The target was a HicB family antitoxin, part of a bacterial type II toxin-antitoxin system. The site combined a stretch of strands and loops with an acidic helical face, and the binder was an antibody Fv.

Target sequence: MPRSTHFPVLIEQDKDGVYIVSCPMFQGCHSYGYTLEEAMENIREAIQACRDEMADISEASTKFIGLRDLELSL

Starting design: VH: EVQLVESGPGLVKPSETLSLTCTVSRFSISGVVWTWIRQPPGKGLEWIGGILNSEYTFYSSWAKSRVTISVDTSKNQFSLKLSSVTAADTAVYYCARTGSRDDPSRNWLVLWGQGTLVTVSS VL: DIQMTQSPSSLSASVGDRVTITCQSIKSIGKNLVGWYQQKPGKAPKLLIYEASSLQSGVPSRFSGSGSGTDFTLTISSLQPEDFATYYCAGLRKALYSTTFGQGTKVEIK

A model of the two together, with the target as the first chain:
Amino acid sequence: MPRSTHFPVLIEQDKDGVYIVSCPMFQGCHSYGYTLEEAMENIREAIQACRDEMADISEASTKFIGLRDLELSL
Amino acid sequence: EVQLVESGPGLVKPSETLSLTCTVSRFSISGVVWTWIRQPPGKGLEWIGGILNSEYTFYSSWAKSRVTISVDTSKNQFSLKLSSVTAADTAVYYCARTGSRDDPSRNWLVLWGQGTLVTVSS
Amino acid sequence: DIQMTQSPSSLSASVGDRVTITCQSIKSIGKNLVGWYQQKPGKAPKLLIYEASSLQSGVPSRFSGSGSGTDFTLTISSLQPEDFATYYCAGLRKALYSTTFGQGTKVEIK
Repeated sequence: MPRSTHFPVLIEQDKDGVYIVSCPMFQGCHSYGYTLEEAMENIREAIQACRDEMADISEASTKFIGLRDLELSL
Repeated sequence: EVQLVESGPGLVKPSETLSLTCTVSRFSISGVVWTWIRQPPGKGLEWIGGILNSEYTFYSSWAKSRVTISVDTSKNQFSLKLSSVTAADTAVYYCARTGSRDDPSRNWLVLWGQGTLVTVSS
Repeated sequence: DIQMTQSPSSLSASVGDRVTITCQSIKSIGKNLVGWYQQKPGKAPKLLIYEASSLQSGVPSRFSGSGSGTDFTLTISSLQPEDFATYYCAGLRKALYSTTFGQGTKVEIK
């Protein structure tokens, strides 16, 4: 029976169209690409590397619950 | 043409912080990784880390606990701080940059500074 | 993660000789992630070959690269006096945007 684990990915795009991708489950887990496909391929590998490093030291103590878009006024 | 110039003290005492700055002559910081590499005397090249878009840092495994890379966009500079130095940190330090978006070699270090020697000595 | 071992550590050759330098990674590495740098004494490194076999702009055609899997090769087809330098292979881990260099091969002209 295969097991899978889900990792949230934040996708941002800078002013020049570069895709910036991050996984908030790990500190410093980010990458980029000039296409979304490239960026997603890169963040997948970065998550795997962060996961391997965490397994050697410790596991994360928090759970990802979600993202919310809050509007605030001045 | 983009040019990179390293600057900082050539001599640092053991246990102190090595601090270097790379000044970039003509600039867009987007879509490239601004990088630090070092080379101990008579030895090979060692990648330290880099920064994308003034915010996203990448560090070698040995550097994560000791190195901070940051950007000052108002001065067109990015910096290296390496804490708790020992004699093993004596090296020529290079700043470098990945290629531009349109170059086929864009993921490779294509622009390098001239390097600056930092000696860690009492 | 990536470890690159070069061979030989140094060599001497005459102008006109064919020179071959090898680089071996412990684990298989995609050829799009392997490159070669040249460093002349007192100078910063210069990219020669990217993605195992692609020639960087401005690099003479006597330089070529090949290989796949764990074994990669830089070849200088006819050594010139200006090729006296140290050569480094490099493995790129694009996702972490890190570079691992081989230990270098010093090429001396006889």

All structures and outcomes here were computed, and none was checked by experiment. Numbering runs sequentially along each chain rather than following an antibody scheme.

At the start, heavy-chain loops covered the target's strands around Ile20, His30 and Tyr32 and reached its Asp14, Asp16 and Tyr34. Light-chain CDR3 lay against the helical face, from the target's Glu38 to Ala49.

The first mutant had histidine in place of heavy-chain Asn53 and tryptophan in place of heavy-chain Phe58, both in CDR2, and its predicted affinity was higher. The histidine kept the hydrogen bond to the target's Asp14 and added packing there and on Ile20. The tryptophan gave up contact with the target's Ser31 but hydrogen-bonded to the His30 backbone, which a phenylalanine side chain cannot do. Either edit could have helped, and this became the working design.

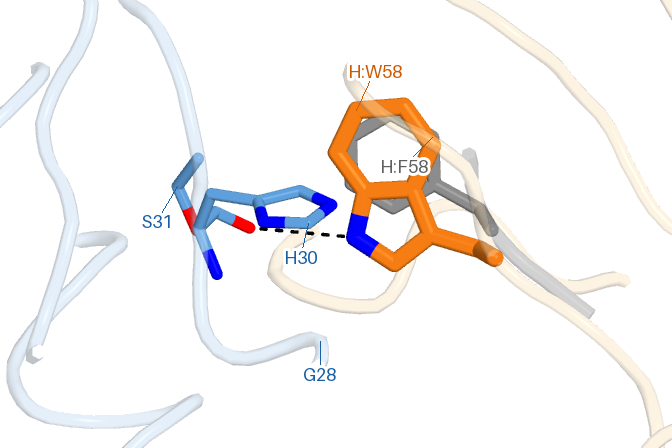
Tryptophan in place of heavy-chain Phe58 near the target's His30 and Ser31, with the old side chain gray, the new one orange and target residues blue. Only one of the repeated predictions is pictured each time, with dashes for its possible hydrogen bonds; some don't hold up in repeat predictions, and the text doesn't count them.

Methionine in place of heavy-chain Gly31, with leucine in place of heavy-chain Tyr56, lowered predicted affinity. The methionine added packing on the target's Val18 and Tyr34. The leucine still covered the target's Ile20 and His30 but had no hydroxyl for Glu12, and neighbouring hydrogen bonds to Asp14 were lost.

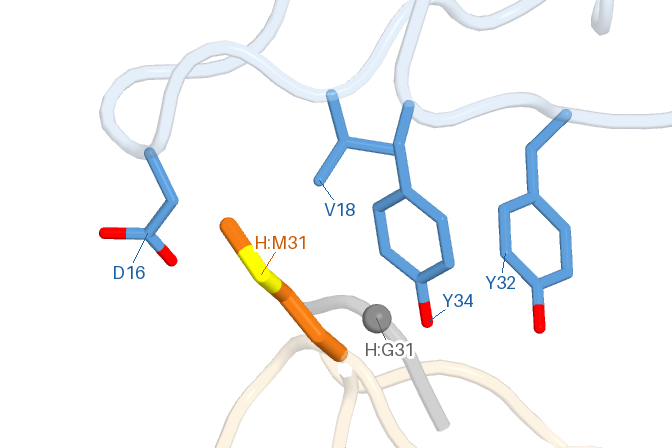
Methionine in place of heavy-chain Gly31, with the target's Val18, Tyr32 and Tyr34.

With glutamine in place of heavy-chain Trp58 and isoleucine in place of heavy-chain Arg101, predicted affinity was about the same. Both lost hydrogen bonds to the target's backbone but kept their packing, on its His30 and Tyr34 respectively. New light-chain contacts, including a salt bridge from Arg93 to the target's Glu45, may have compensated. The working design stayed as it was.

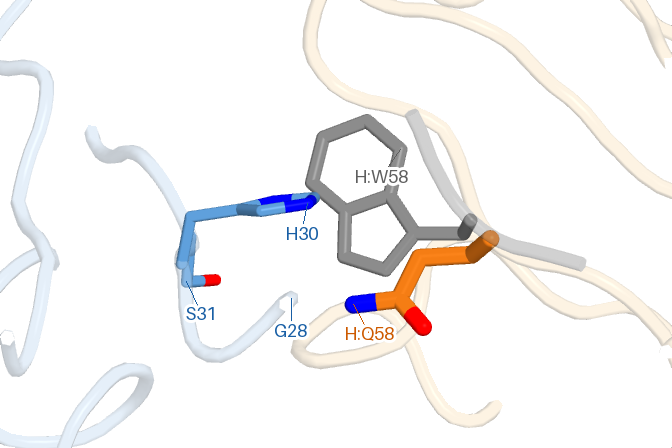
Glutamine in place of heavy-chain Trp58, with the target's His30 and Ser31.

Leucine in place of light-chain Ala95 and asparagine in place of light-chain Tyr97 made the next mutant far less likely to bind, by the model. The alanine had nestled against the target's Asn42, Glu45 and Ala46, its backbone bonded to Ser31, while the tyrosine had covered Ser31 and Tyr32. Both replacements only grazed the target. Plausibly the leucine was too bulky and the asparagine too short.

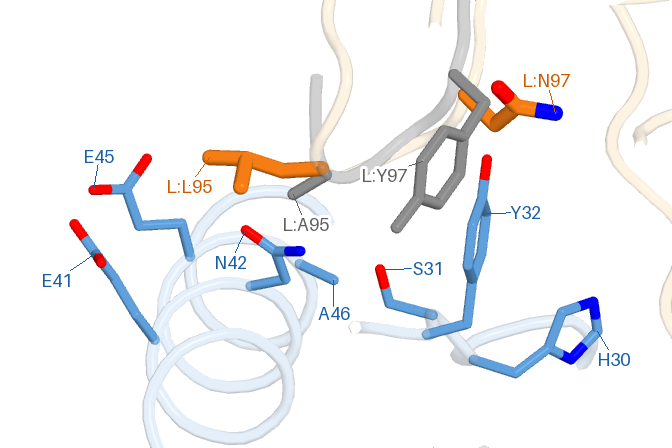
Leucine in place of light-chain Ala95 and asparagine in place of light-chain Tyr97, with the target's Ser31, Tyr32, Asn42 and Ala46.

Another mutant combined valine in place of heavy-chain Tyr56, glutamine in place of heavy-chain Trp58, valine in place of light-chain Arg93 and arginine in place of light-chain Tyr97. Predicted affinity fell sharply. The pose shifted, and heavy-chain Val56 held only the target's Ile20, having lost His30 and Glu12. A new salt bridge from light-chain Arg97 to the target's Glu38 was not enough, though no single edit could be blamed.

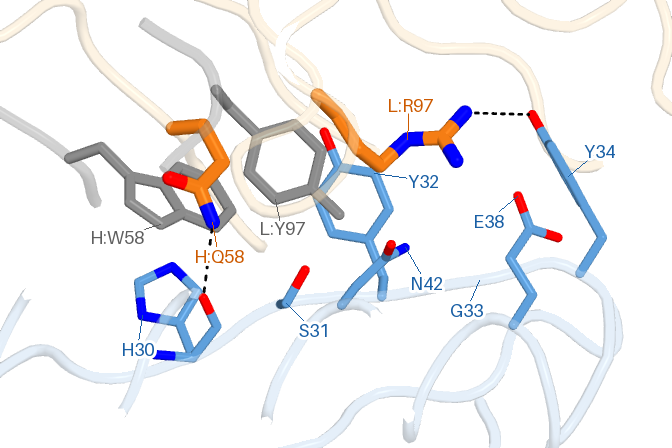
Arginine in place of light-chain Tyr97 and glutamine in place of heavy-chain Trp58, with the target's His30, Tyr32 and Glu38.

Aspartate in place of heavy-chain His53, together with tryptophan in place of heavy-chain Thr98, gave a lower predicted affinity. The aspartate replaced a hydrogen bond to the target's Asp14 with a like charge, and repulsion may explain why heavy-chain Ser30 and Gly31 also lost contacts. The tryptophan, like the threonine, merely brushed the target's Tyr32.

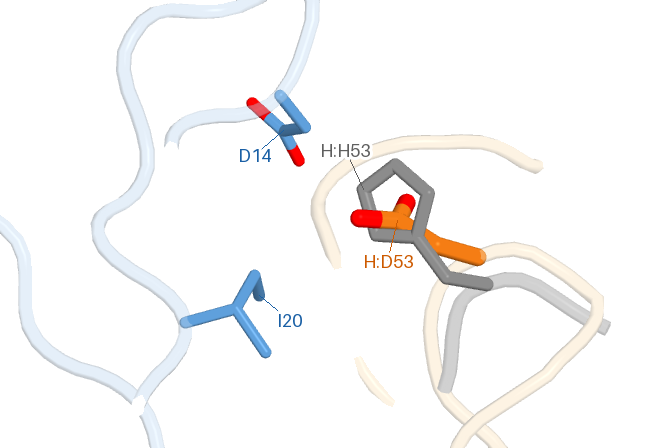
Aspartate in place of heavy-chain His53, with the target's Asp14 and Ile20.

With phenylalanine in place of heavy-chain Ser30 and leucine in place of heavy-chain Gly31, the model found binding less likely. Hydrogen bonds to the target's Asp14, Asp16 and Tyr34 gave way to packing on Lys15 and Asp16, and heavy-chain His53 lost its hold. Hydrophobic bulk seemed a poor trade for a hydroxyl beside those carboxylates.

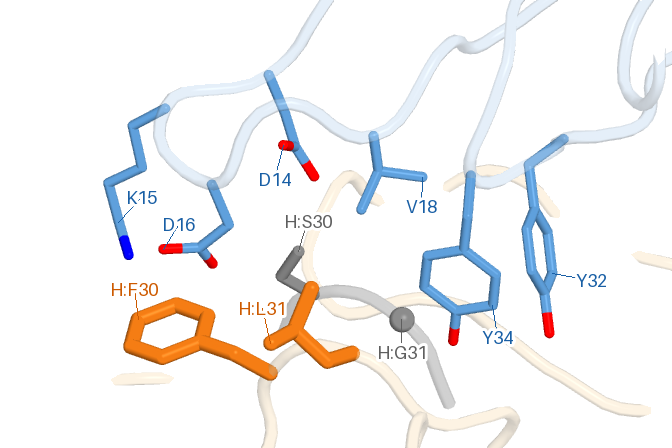
Phenylalanine in place of heavy-chain Ser30 and leucine in place of heavy-chain Gly31, with the target's Asp14, Lys15 and Asp16.

Methionine in place of both heavy-chain Gly31 and light-chain Tyr97 left predicted affinity essentially unchanged. The first traded a backbone bond to the target's Tyr34 for packing on Val18 and Tyr32, and the second kept only packing on Tyr32. Neither was adopted, but the result suggested that the leucine at heavy-chain 56 had contributed to the second mutant's decline.

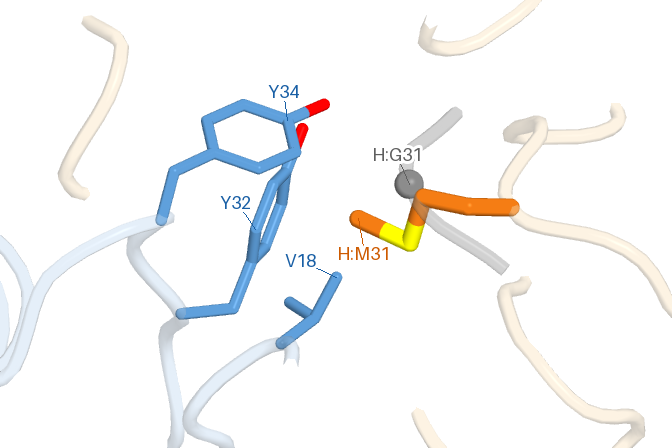
Methionine in place of heavy-chain Gly31, with the target's Val18, Tyr32 and Tyr34.

Next came lysine in place of heavy-chain Arg106, asparagine in place of light-chain Arg93, and leucine in place of both light-chain Lys94 and Ala95. Predicted affinity was much lower. The new lysine preserved the arginine's contacts, but light-chain 94 lost its salt bridge to the target's Glu38. Light-chain Leu95 moved to the target's Ala49 and Cys50 and lost the Ser31 bond, while its neighbour Leu96 came off the helix. Again, a leucine appeared not to fit where the alanine had sat.

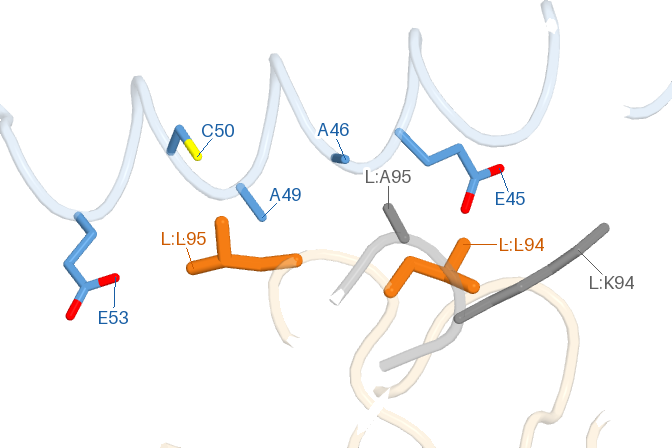
Leucine in place of light-chain Lys94 and Ala95, with the old binder laid onto the new pose beside the target's Glu45, Ala49 and Cys50.

A mutant with glutamate in place of heavy-chain Val32, valine in place of heavy-chain Leu52, tyrosine in place of heavy-chain Arg101 and phenylalanine in place of light-chain Leu96 was far less likely to bind, by the model. The two leucines had packed on the target's Tyr32 and on its Ala46 and Ala49. No reliable placement emerged, so contacts could not identify the cause.

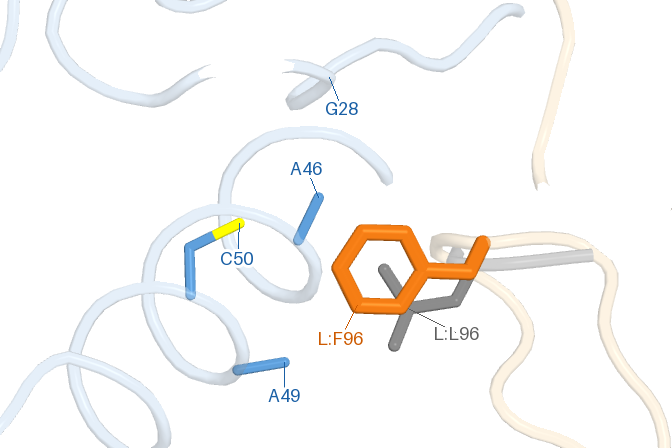
Phenylalanine in place of light-chain Leu96, with the target's Ala46 and Ala49.

Asparagine in place of heavy-chain Thr57 and serine in place of light-chain Arg93 reduced predicted affinity. The arginine had only skimmed the target in the working design, whereas the threonine's backbone had bonded to the target's His30. That bond went, as did the one from light-chain Ala95 to the target's Ser31, suggesting a looser grip on this strand.

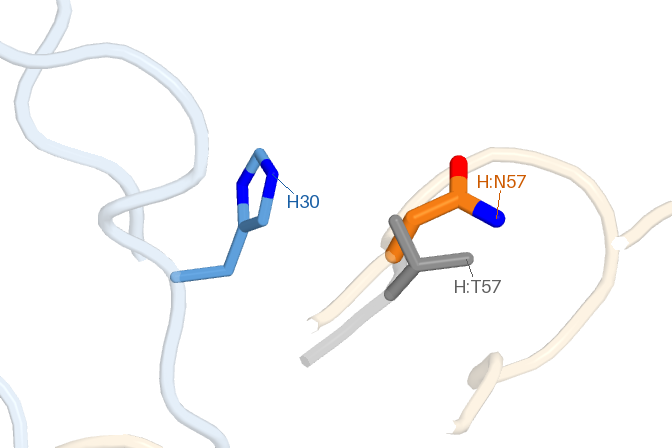
Asparagine in place of heavy-chain Thr57, with the target's His30.

With serine in place of heavy-chain Tyr56 and tryptophan in place of heavy-chain Thr98, predicted affinity dropped steeply. The complex could not be modelled with confidence. The same tryptophan had appeared in a milder decline, so removing the ring over the target's Ile20 and His30 was a reasonable suspect.

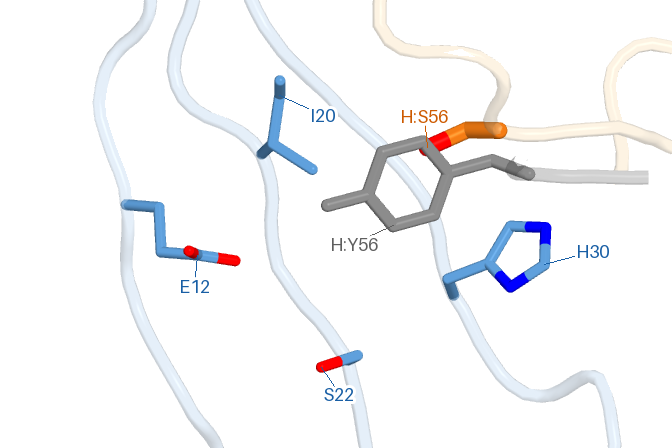
Serine in place of heavy-chain Tyr56, with the target's Glu12, Ile20 and His30.

Arginine in place of both heavy-chain Tyr56 and Thr57 also left predicted affinity lower. Heavy-chain Arg56 formed a salt bridge with the target's Glu12 and kept the packing on Ile20 and His30. However, the backbone bond from heavy-chain 57 to the target's His30 vanished again, and contacts with Asp14 thinned.

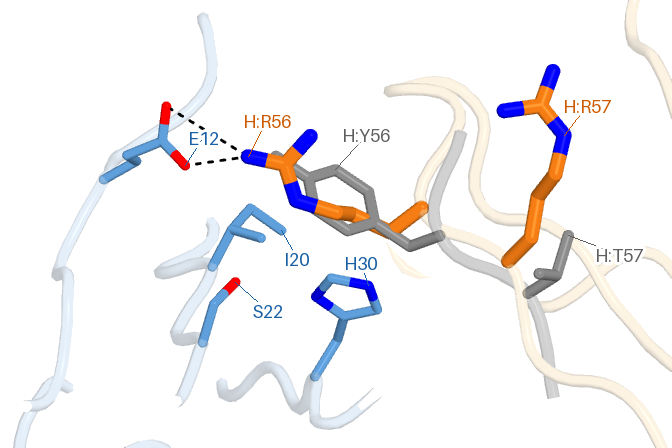
Arginine in place of heavy-chain Tyr56 and Thr57, with the target's Glu12, Ile20 and His30.

Glutamate in place of heavy-chain Tyr56, paired with tyrosine in place of heavy-chain Arg101, made binding less likely, by the model. The glutamate retained the packing but set a negative charge beside the target's Glu12. The new tyrosine kept contact with the target's Tyr34 while losing the bond to the Asp16 backbone, and heavy-chain His53 disengaged.

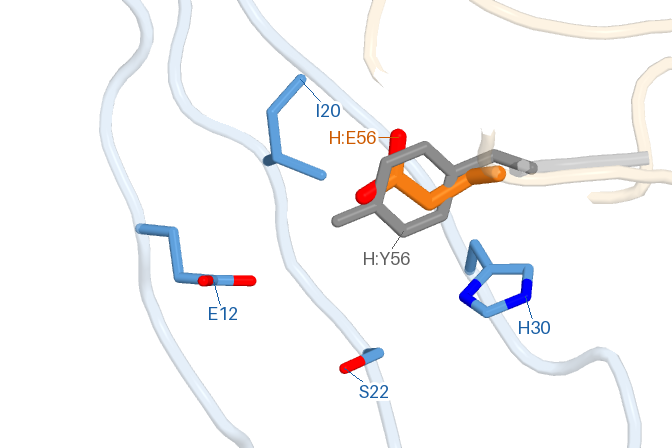
Glutamate in place of heavy-chain Tyr56, with the target's Glu12, Ile20 and His30.

Aspartate in place of heavy-chain Asn107 and histidine in place of light-chain Tyr97 raised predicted affinity. The histidine still packed on the target's Tyr32 but hydrogen-bonded to Ser31 instead of the Tyr32 backbone, and light-chain Arg93 gained a salt bridge to the target's Glu45. A compact polar ring may have suited this spot, though the aspartate, which hardly reached the target, could have acted indirectly. Both edits entered the working design.

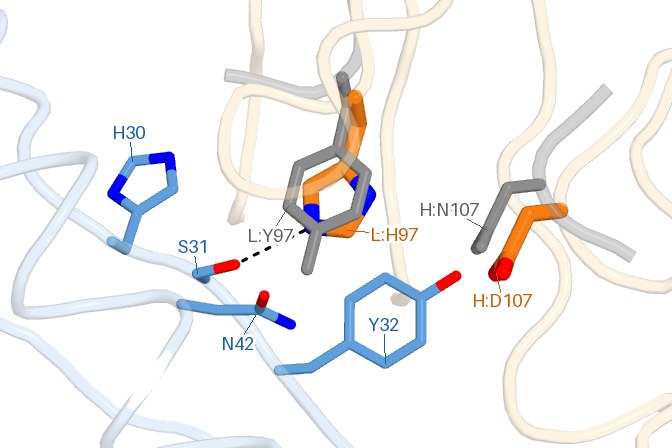
Histidine in place of light-chain Tyr97 and aspartate in place of heavy-chain Asn107, with the target's Ser31 and Tyr32.

The following mutant had leucine in place of heavy-chain Ile29, aspartate in place of heavy-chain Pro104, glutamine in place of heavy-chain Arg106 and lysine in place of light-chain Gly30. It was more likely to bind, by the model, and became the working design. The contacts explained this poorly: the leucine and aspartate made no steady contact, the lysine only approached the target's Glu45, and the glutamine kept packing on Tyr34 but surrendered the Glu38 salt bridge. Elsewhere, heavy-chain Trp58 and Arg101 gained contacts with the target's Ser31 and Tyr34 respectively, while heavy-chain His53 left the target's Asp14.

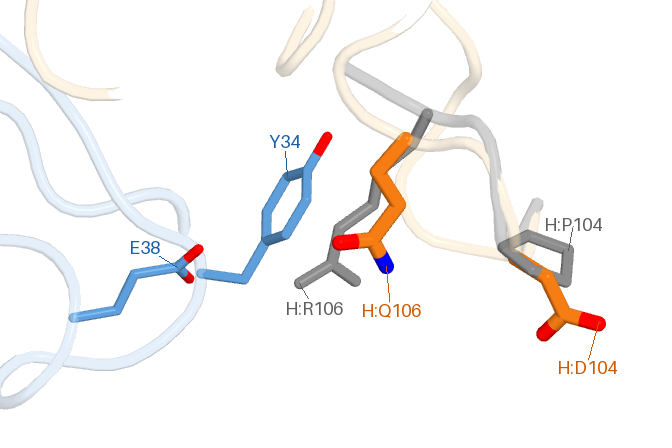
Glutamine in place of heavy-chain Arg106 and aspartate in place of heavy-chain Pro104, with the target's Tyr34 and Glu38.

Lysine in place of heavy-chain Trp58, tyrosine in place of heavy-chain Arg101, leucine in place of light-chain Lys30 and tyrosine in place of light-chain His97 produced no clear change in predicted affinity. The new lysine bonded to the target's backbone at Gly28 and His30, and the light-chain tyrosine spread over the target's His30, Ser31 and Tyr32. These contacts may have balanced the hydrogen bonds lost with the arginine. The working design was retained.

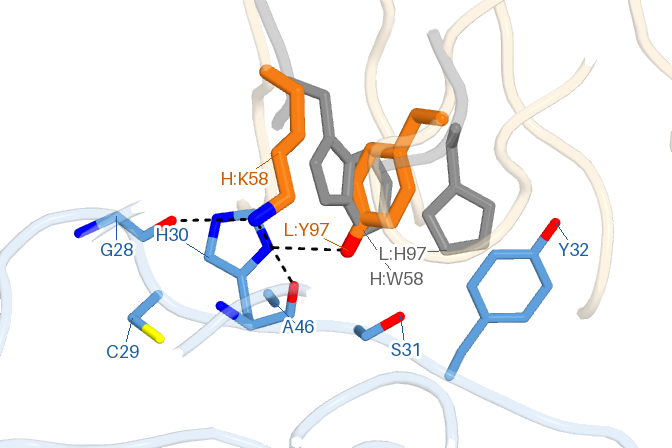
Lysine in place of heavy-chain Trp58 and tyrosine in place of light-chain His97, with the target's Gly28, His30, Ser31 and Tyr32.

That working design was the best overall, with a confidently modelled interface and a predicted affinity far above the start. It carried heavy-chain Leu29, His53, Trp58, Asp104, Gln106 and Asp107, and light-chain Lys30 and His97.

Final design: VH: EVQLVESGPGLVKPSETLSLTCTVSRFSLSGVVWTWIRQPPGKGLEWIGGILHSEYTWYSSWAKSRVTISVDTSKNQFSLKLSSVTAADTAVYYCARTGSRDDDSQDWLVLWGQGTLVTVSS VL: DIQMTQSPSSLSASVGDRVTITCQSIKSIKKNLVGWYQQKPGKAPKLLIYEASSLQSGVPSRFSGSGSGTDFTLTISSLQPEDFATYYCAGLRKALHSTTFGQGTKVEIK

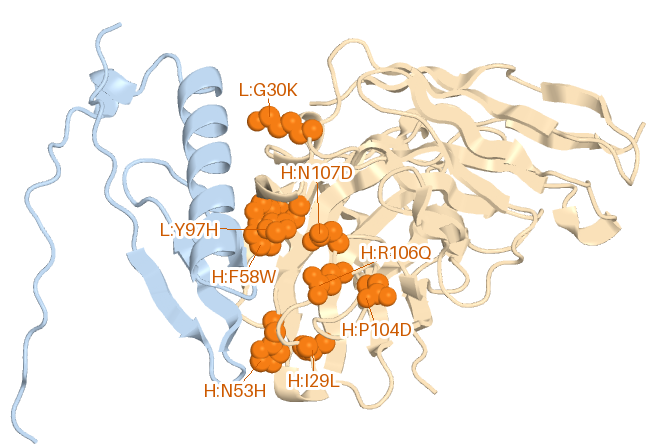
The final complex, with the target pale blue, the binder pale orange and the side chains that differ from the start as orange spheres.

The predictions favored a binder anchored on the target's His30, Ser31 and Tyr32, with backbone hydrogen bonds from heavy-chain Thr57 and light-chain Ala95. They favored tyrosine at heavy-chain 56, covering the target's Ile20 and His30, and a small residue at light-chain 95, next to Leu96 on the helix. Light-chain 97 did well with histidine and tolerated tyrosine or methionine, while heavy-chain 58 and 101 accepted varied side chains that maintained packing. Around the acidic rim, the best design kept heavy-chain Ser30 by the target's Asp14 and Asp16, and heavy-chain Lys64 and light-chain Arg93 and Lys94 by its Glu53, Glu45 and Glu38, although an added salt bridge was no guarantee of improvement. Since edits always came in groups, the cautions are inferences: avoid carboxylates facing the target's Glu12 or Asp14, short side chains at heavy-chain 56, and bulk at heavy-chain 30 or light-chain 95.